The target was subunit IIB of a PTS sugar transporter from Clostridia.

Target sequence: MKIITVCGMGLGTSLMMKMNIESVLKKLGKSAQIDNVDLGSIKGVDADLIIASKEMETRLNSLKCPKIFINNLIDQSELEQKLRDFFKN

Starting antibody Fv, with heavy (HC) and light (LC) chains each numbered sequentially: VH: EVKLVESGGGLVKPGGSLKLSCAASGFTLSSYFMSWIRQTPEKRLEWVATIAGYGSSAYYPDSVKGRFTISKDNARNTLYLQMSSLRSGDTALYYCTRLDYKTIAFDVWGQGTTVTVSS VL: DVLMTQTPLSLPVSLGDQASISCRSSQSLVGFGGIIDLEWYLQKPGQSPKLLIYKLSNRFSGVPDRFSGSGSGTDFTLKISRVEAEDLGVYYCFQNYYVPPTFGSGTKLEIK

Backbone model:
């Protein structure tokens, strides 16, 4: 499973977002390859899921890949709920 | 009251090992990213480790990667730093810190625990 | 690693003076989203560091409005409009834009 992350903040914050996703996936018994992609490189991305900060929504809506938008990049509860919902199908 | 209390520091010879503890009170440890930051004798601040709230993802600078392990016991509300292969350059006051999720900054610091690596 | 250089290393002041502390990064801290993840911490004598400013210019809760942060690119400034005795100590800038996150060398604010 391949997850692409998109964050409008710095690389240190992008790492924290990745760490948050890794921890939640492990709690859910899942694993994924997680790569961060800047907004300028997102076109043509082939991934199973895009996870991005909420402010990116309007810039990513045209992509066909499934998307999860989160309000706080390091909020475990928000991410867990949205990933549980995603994995229900 | 939100509080962090470090313990477990001491004098250790080069190559030795030491485990630091940080007791958290006033908040649920599993809800927060936690870090260790150290202050050298020259008063420089250096980031040492960060762990995600659920505790299964951790990250380190190259200077300590492979020698230090951050972990947490969420049932005991306690953060740990396991240190091995200690060097004189690891001599410092070690702070436990909480990352606030609104500011994404270190909003709570403990008083620190001193590690001295000396022959 | 991103080097954070603070000047001056020591800043002697009289109470009531304006103080200005500079922090310079070896690389631009401006992300493609325009947010600058620069922070300021104060360590008073005998205490642990405390958060003052986050995301360049936002005062943390309880921080007096005499503190202000500003800057762009690689050059950042913390200003104290009227220094009080409780403001004395060592000020550190901090970046979390690049990995590893790094602190500045520190600026000691002290009485003349």
């Amino acid at each position: 499973m391949k997850i692409i992350t998109v964050c409008g903040m710095g690389l240190g914050t992008s790492l924290m977002m990745k760490m948050n996703i890794e921890s939640v996936l492990k709690k859910l018994g899942k694993s994924a390859q997680i790569d961060n992609v800047d907004l300028g490189s997102i076109k043509g991305v082939d991934a199973d899921l895009i996870i991005a900060s909420k402010e990116m929504e309007t810039r990513l809506n045209s992509l066909k890949c499934p998307k999860i938008f989160i309000n706080n990049l390091i909020d475990q509860s928000e991410l867990e709920q949205k990933l549980r919902d995603f994995f229900k199908n | 009251e939100v509080k962090l209390v470090e313990s477990g520091g001491g004098l250790v010879k080069p190559g030795g090992s030491l485990k630091l503890s940080c007791a958290a009170s006033g908040f649920t440890l599993s809800s927060y990213f936690m870090s260790w930051i150290r202050q050298t004798p020259e008063k420089r601040l250096e980031w040492v480790a960060t762990i995600a709230g659920y505790g299964s993802s951790a990250y380190y600078p190259d200077s300590v990667k492979g020698r230090f392990t951050i972990s947490k016991d969420n049932a005991r509300n306690t953060l740990y730093l396991q240190m091995s292969s200690l060097r004189s350059g690891d001599t410092a006051l070690y702070y436990c810190t909480r990352l606030d999720y609104k500011t994404i900054a270190f909003d709570v610091w403990g008083q620190g625990t001193t590690v001295t690596v000396s022959s | 690693d991103v080097l954070m250089t603070q000047t001056p290393l020591s800043l002697p002041v009289s109470l009531g003076d304006q103080a200005s502390i500079s922090c310079r990064s070896s690389q631009s801290l401006v992300g493609f989203g325009g947010i600058i993840d620069l922070e300021w911490y104060l360590q008073k004598p005998g205490q642990s560091p405390k958060l003052l400013i986050y995301k360049l210019s936002n005062r943390f809760s309880g921080v007096p409005d005499r503190f202000s942060g500003s800057g762009s690119g690689t050059d950042f400034t913390l200003k104290i409009s009227r220094v009080e005795a409780e403001d004395l100590g060592v000020y550190y800038c901090f970046q979390n834009y690049y990995v590893p996150p790094t602190f500045g060398s520190g600026t000691k604010l002290e009485i003349k």

Every structure and outcome here was computed, so statements about binding are a model's predictions and not measurements.

We begin with HC Y54L, which was predicted to diminish binding relative to the template, our best design at any given point. In CDR-H2, the tyrosine had lain against the target's S23, V24, K27, Q76 and E80 and hydrogen-bonded to E80. (Residues without HC or LC belong to the target.) Leucine kept S23, V24 and Q76, including a backbone hydrogen bond to Q76, but lost K27 and E80. It was probably too short and too nonpolar for that charged edge.

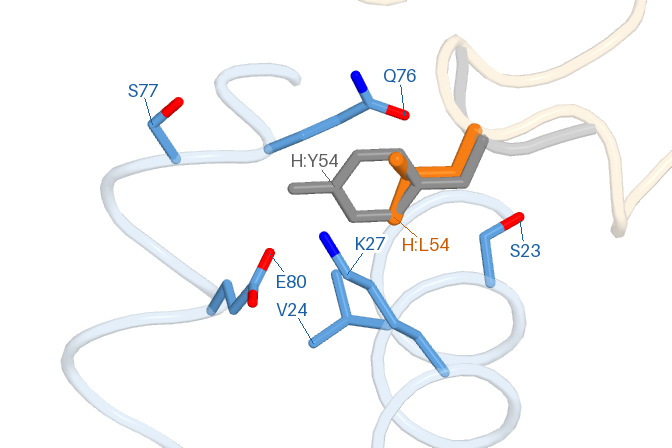
HC Y54L is shown near target S23, V24, K27, Q76 and E80, with the old side chain gray, the new one orange and the target's residues blue. Each close-up shows one of several predicted models, with close polar atoms joined by dashes; the text counts only contacts that most of the models share.

The next mutant, HC S56T + LC D37K + LC K55R + LC Y97G, left predicted affinity about the same. Threonine preserved serine's hydrogen bond to S23, and LC position 55 still only grazed M9. LC K37 gave up the aspartate's hydrogen bond to T13 and leaned on M9. LC G97 lost the contact with G10 but held the bonds to L11 and G12, which need only backbone. Elsewhere, HC Y101 traded I74 for D75, while HC Y54 and LC N96 loosened. Gains and losses may have cancelled, and the template stayed.

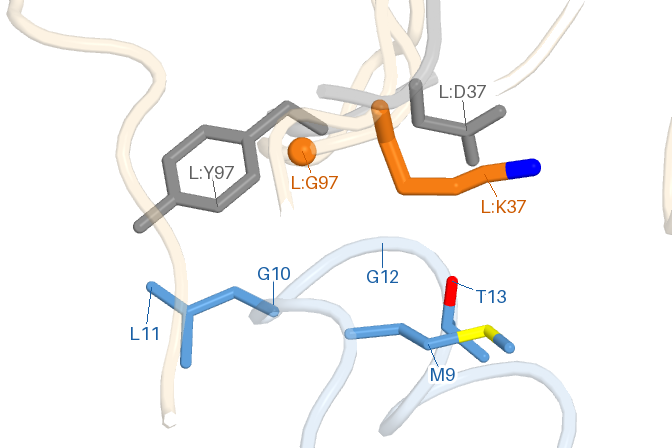
LC Y97G and LC D37K are shown with target M9, G10, L11, G12 and T13.

With HC A52T + HC Y54T + LC F32I + LC N96G, the modelled interface deteriorated sharply. The model could not place this mutant reliably, so we have only the old contacts to go on. HC A52 had rested on M19, LC F32 on G8, D38 and L39, and LC N96 on G12. Shrinking HC Y54 was a plausible cause, though no substitution could be singled out.

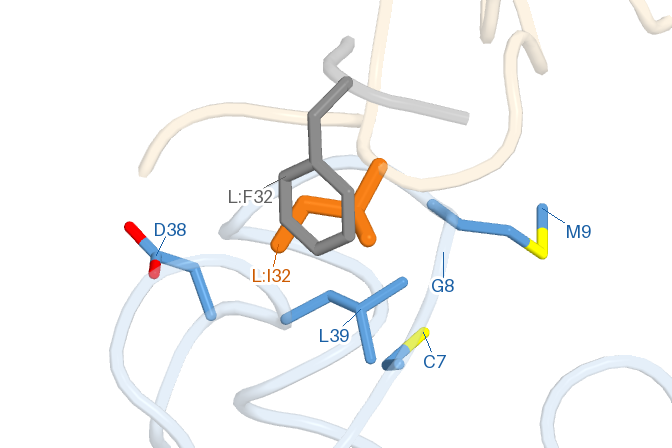
LC F32I is overlaid on the template's pose near target G8, M9, D38 and L39.

HC G55L alone was predicted to be very harmful, and it yielded no trustworthy structure. The glycine had only brushed S23, but it sat between HC Y54 and HC S56, which both gripped the target helix. A leucine may have crowded that helix or disfavored a turn that glycine makes easily.

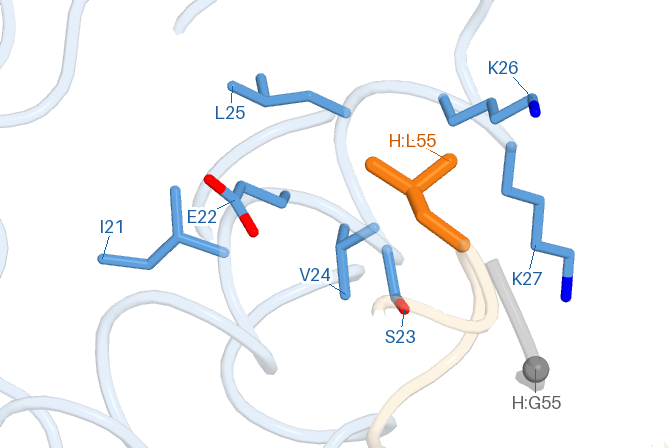
HC G55L is overlaid on the template's pose beside target residues I21 through K27.

Predicted affinity fell steeply with LC D37L, and the binding mode became uncertain. This CDR-L1 aspartate had hydrogen-bonded to T13, which a leucine side chain cannot do. Yet lysine had been tolerated here alongside other substitutions, so the position may need polarity more than that particular bond.

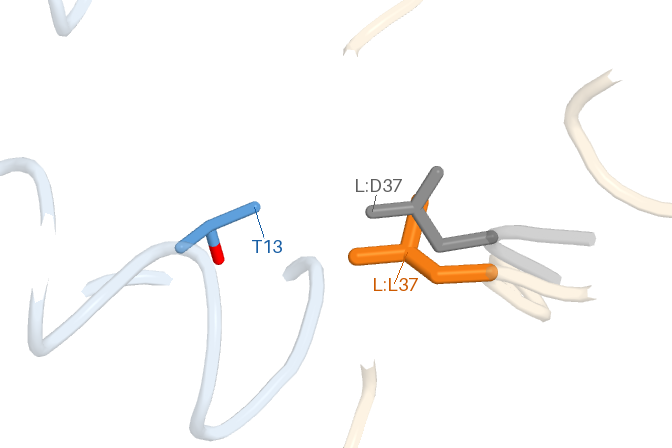
LC D37L is shown next to target T13.

HC Y54F was predicted to destabilize the complex severely, leaving no dependable pose. Phenylalanine keeps the ring and lacks only the hydroxyl, which points to the hydrogen bond with E80 as important. Leucine also lacked that group and suffered less, however, and the contacts did not explain the difference.

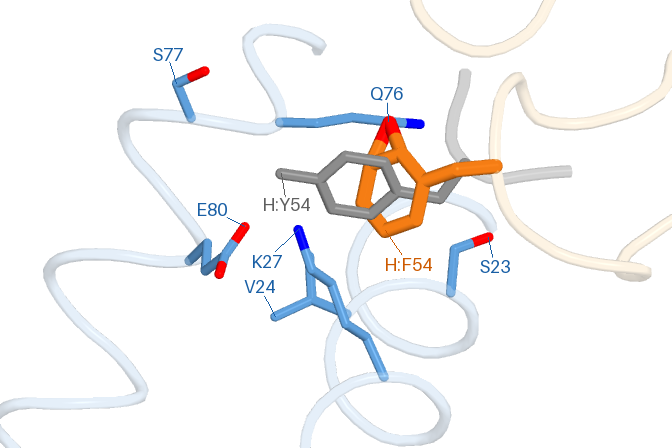
HC Y54F is shown among target S23, V24, K27, Q76 and E80.

For HC S30D + HC Y32L + HC Y54W + HC S57W, the prediction was a large loss of binding, with no settled placement. HC S30 had bonded to Q76 through its backbone, and HC Y32 had made no lasting contact. HC S57 had fitted against M19 while hydrogen-bonding to E22 and S23. Tryptophans at HC 54 and 57 could have overfilled the space along the helix, though neither was tested alone.

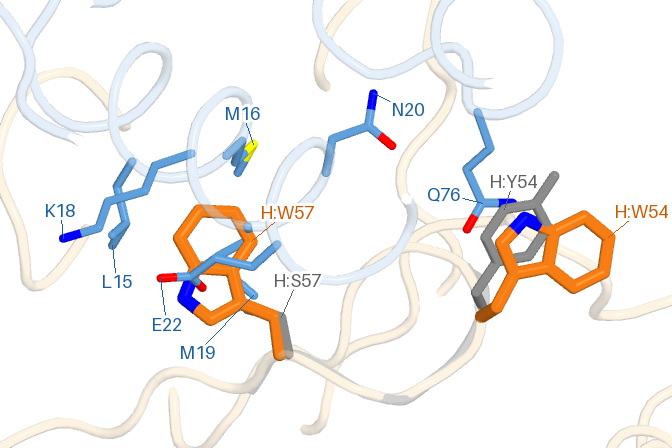
HC Y54W and HC S57W are overlaid on the template's pose near target M16, M19, N20, E22 and Q76.

The combination HC Y32R + HC Y59W + LC F32Y + LC V99S was predicted to diminish binding greatly. HC Y59 had covered L15 and M19, and LC V99 had met L15 from CDR-L3. Serine would offer that leucine less nonpolar surface, but without a credible model of the complex, the cause remained open.

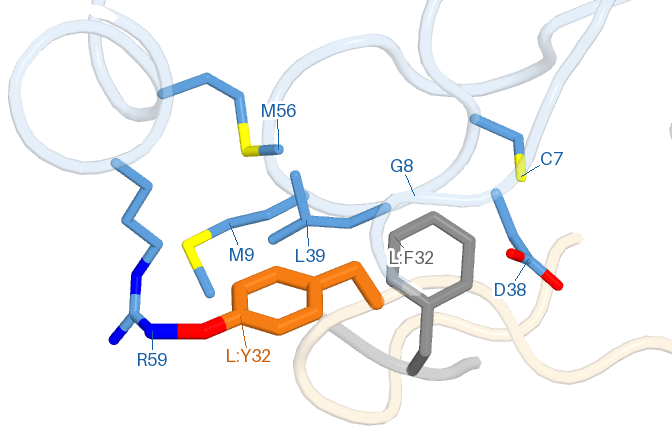
LC F32Y is shown with target G8, M9, D38, L39 and R59.

HC L99I was predicted to boost binding. In CDR-H3, the leucine had touched both M16 and I74. Isoleucine kept only M16, while nearby HC I104 moved from M9 to I74. Branching closer to the backbone may have let the loop settle better over this hydrophobic patch. This mutant became the template.

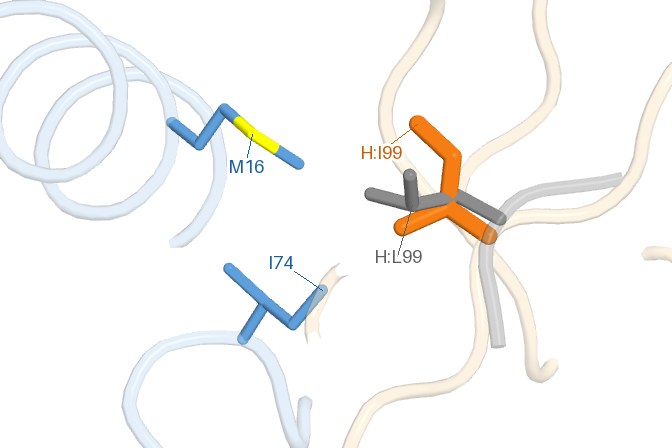
HC L99I is shown with target M16 and I74.

On that background, HC G53A + HC S57M + LC F32Y + LC N96S was predicted to be strongly destabilizing, and its position on the target was unresolved. HC G53 had been at the fringe of Q76, LC F32 against D38, and LC N96 bonded to the G12 backbone. Methionine at HC 57 could not replace serine's hydrogen bond to E22, which was one possible cost among several.

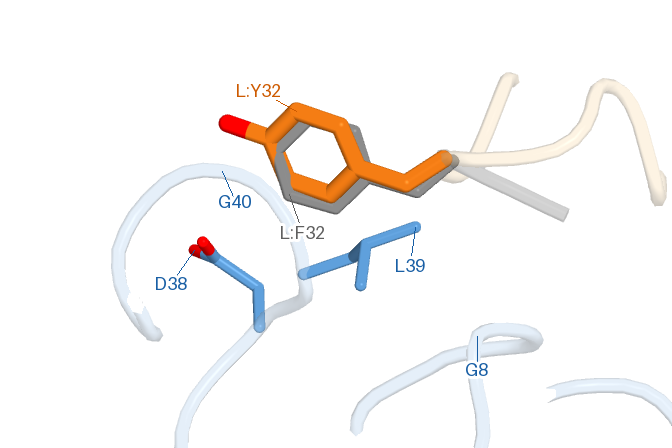
LC F32Y is shown near target G8, D38, L39 and G40.

The modelled interface deteriorated badly with HC F33L + HC S57Q + HC D100G + LC V99P, and no convincing pose emerged. The ring of HC F33 had spanned M16, M19, N20 and I74, an area leucine might struggle to cover. The other substitutions altered the partners of E22 and L15 and a residue that skimmed I74. The glycine and proline could also have reshaped their loops.

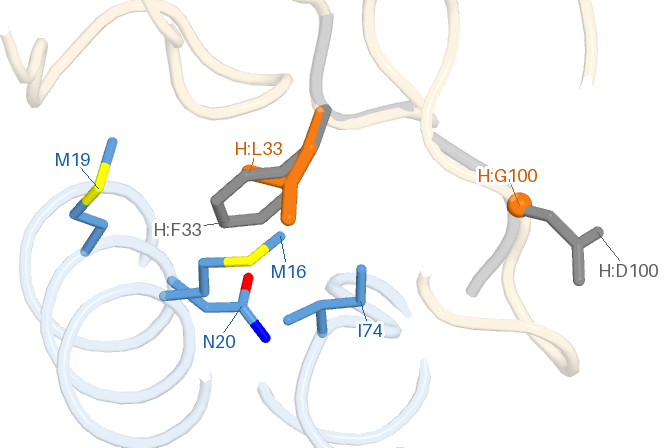
HC F33L and HC D100G are overlaid on the template's pose with target M16, M19, N20 and I74.

Next came HC G53N + HC S56D + HC Y59W + HC Y101F, for which predicted affinity decreased drastically. HC S56 had hydrogen-bonded to S23 and lain beside K26, while HC Y101 had rested on N72 and I74. An aspartate near the acidic E22, or the loss of a tyrosine hydroxyl, might have hurt. With no reliable structure, these remained guesses.

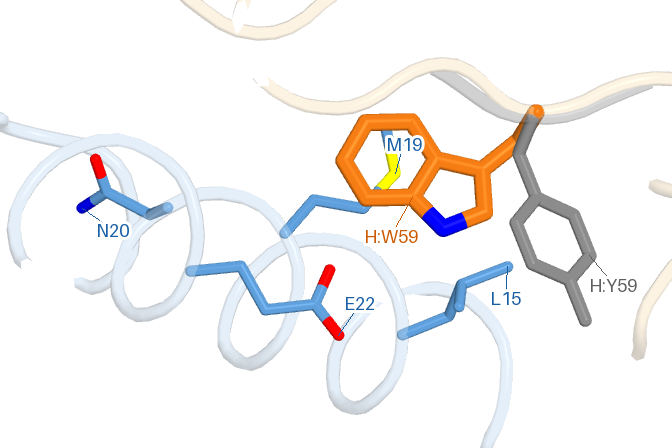
HC Y59W is overlaid on the template's pose near target L15, M19, N20 and E22.

LC I35D was predicted to be harmless, with about the same outcome as the template. The isoleucine had touched M9, whereas aspartate made no persistent contact. That hydrophobic contact in CDR-L1 seemed dispensable, but the substitution was not carried forward at this step.

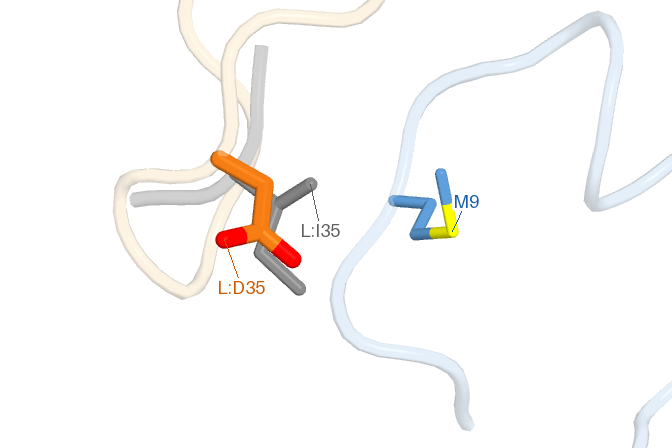
LC I35D is shown beside target M9.

HC S57N + HC Y59E + LC G33Q + LC N96Q was predicted to be harmful. HC N57 kept a hydrogen bond to E22 and added one to the M19 backbone. LC Q33 exchanged a backbone bond with G8 for a bond to target R59. LC Q96 kept its backbone bond to G12 but no longer nestled against it, and HC I104 left I74. HC E59 still lay on L15 and M19, putting a charge on a greasy surface. That mismatch and the lost packing may have outweighed the new bonds.

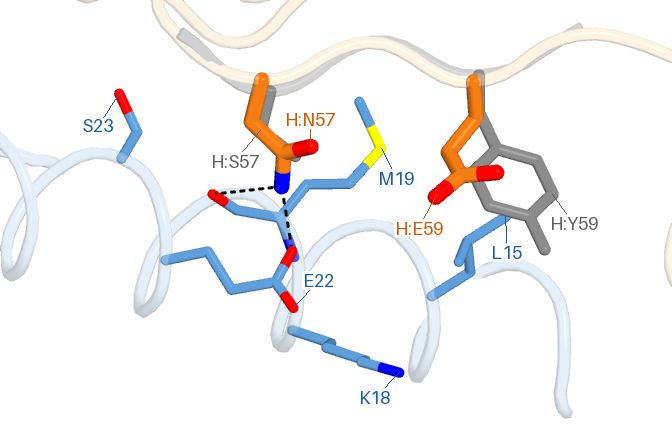
HC S57N and HC Y59E are shown with target L15, K18, M19, E22 and S23.

A major decrease in predicted affinity followed HC I51F + HC Y54I + HC S56T + LC I35P, and the model found no firm arrangement. HC I51 had scarcely reached M19, the contact from LC I35 had looked optional, and HC S56T had been tolerated before. Losing HC Y54 was therefore the leading suspect, although the added ring or the proline could have contributed.

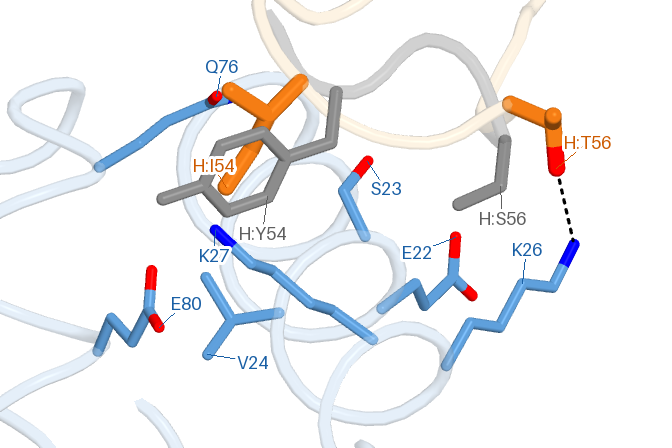
HC Y54I and HC S56T are shown with target S23, V24, K26, K27, Q76 and E80.

On its own, LC F32Y made essentially no difference to predicted binding. The ring shifted from D38 to L39 and target R59, gaining a hydrogen bond to that arginine. An exposed bond competes with water, which may explain why it brought no benefit. This substitution alone was thus unlikely to account for the earlier losses that included it. The template was retained.

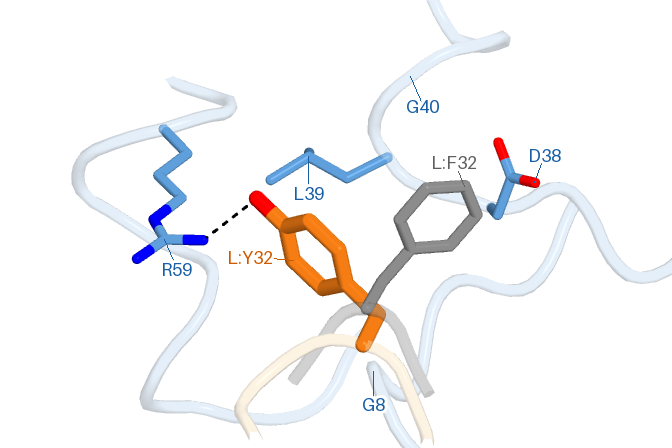
LC F32Y is shown with target G8, D38, L39 and R59.

HC I51V + HC G53N + LC G33T + LC I35Y was predicted to be roughly neutral. HC V51 stayed marginal to M19, while HC N53 gained a hydrogen bond to the I74 backbone and contact with Q76. LC T33 bonded to G8 through its side chain in place of its backbone, and LC Y35 still touched M9. Meanwhile, the backbone bond from HC Y54 switched from Q76 to S23. The contacts seemed rearranged more than strengthened, and the template stood.

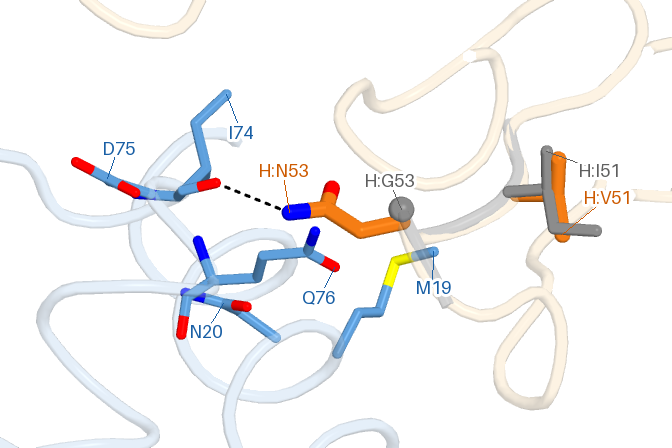
HC G53N and HC I51V are shown with target M19, N20, I74, D75 and Q76.

With HC Y59W + HC F106M + LC G31E + LC I35D, the modelled interface improved. Tryptophan covered L15 and M19 as tyrosine had, and its broader ring may have suited them better. Neither HC 106 nor LC 31 had regular contact with the target before or after. LC D35 again released M9, while LC F32 gained L11. LC I35D had been neutral alone, and HC Y59W had appeared in two much poorer mutants, so no single substitution could be credited. The whole set was carried forward.

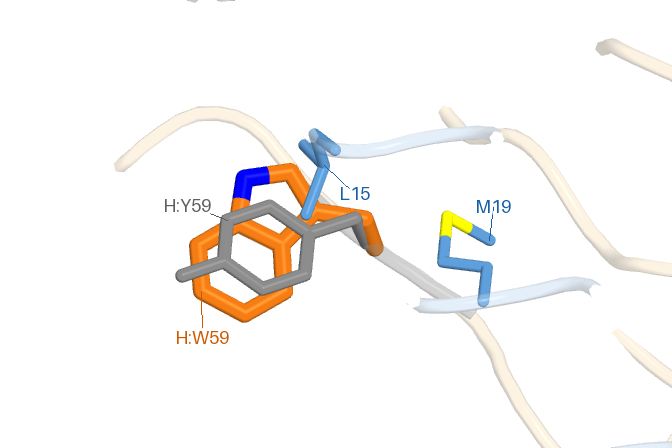
HC Y59W is shown against target L15 and M19.

That mutant was the best design overall, carrying HC Y59W + HC L99I + HC F106M + LC G31E + LC I35D. It was predicted to bind far better than the starting antibody, though confidence in its interface was only moderate.

Final sequence: VH: EVKLVESGGGLVKPGGSLKLSCAASGFTLSSYFMSWIRQTPEKRLEWVATIAGYGSSAWYPDSVKGRFTISKDNARNTLYLQMSSLRSGDTALYYCTRIDYKTIAMDVWGQGTTVTVSS VL: DVLMTQTPLSLPVSLGDQASISCRSSQSLVEFGGDIDLEWYLQKPGQSPKLLIYKLSNRFSGVPDRFSGSGSGTDFTLKISRVEAEDLGVYYCFQNYYVPPTFGSGTKLEIK

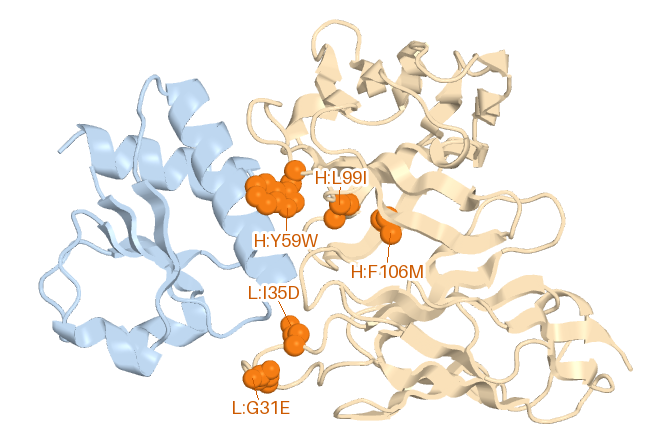
The final complex is shown with the target pale blue, the binder pale orange and the side chains that differ from the start as orange spheres.

So what did this target want? The predictions favored nonpolar cover for L15, M16, M19 and I74. That meant rings at HC 33 and 59, isoleucines at HC 99 and 104, and valine at LC 99, with the clearest evidence for HC I99. They favored tyrosine at HC 54, reaching from S23 and V24 to K27 and E80, followed by glycine at HC 55 and small hydroxyl side chains at HC 56 and 57 for S23 and E22. On the light chain, they favored a polar residue at LC 37 near T13 and backbone bonds from LC 97 to L11 and G12, while LC 32 and 35 allowed more freedom.

The predictions argued against replacing HC Y54, putting leucine at HC 55 or LC 37 and, more tentatively, placing a charge over L15 and M19. Extra hydrogen bonds at the rim did not by themselves raise predicted affinity.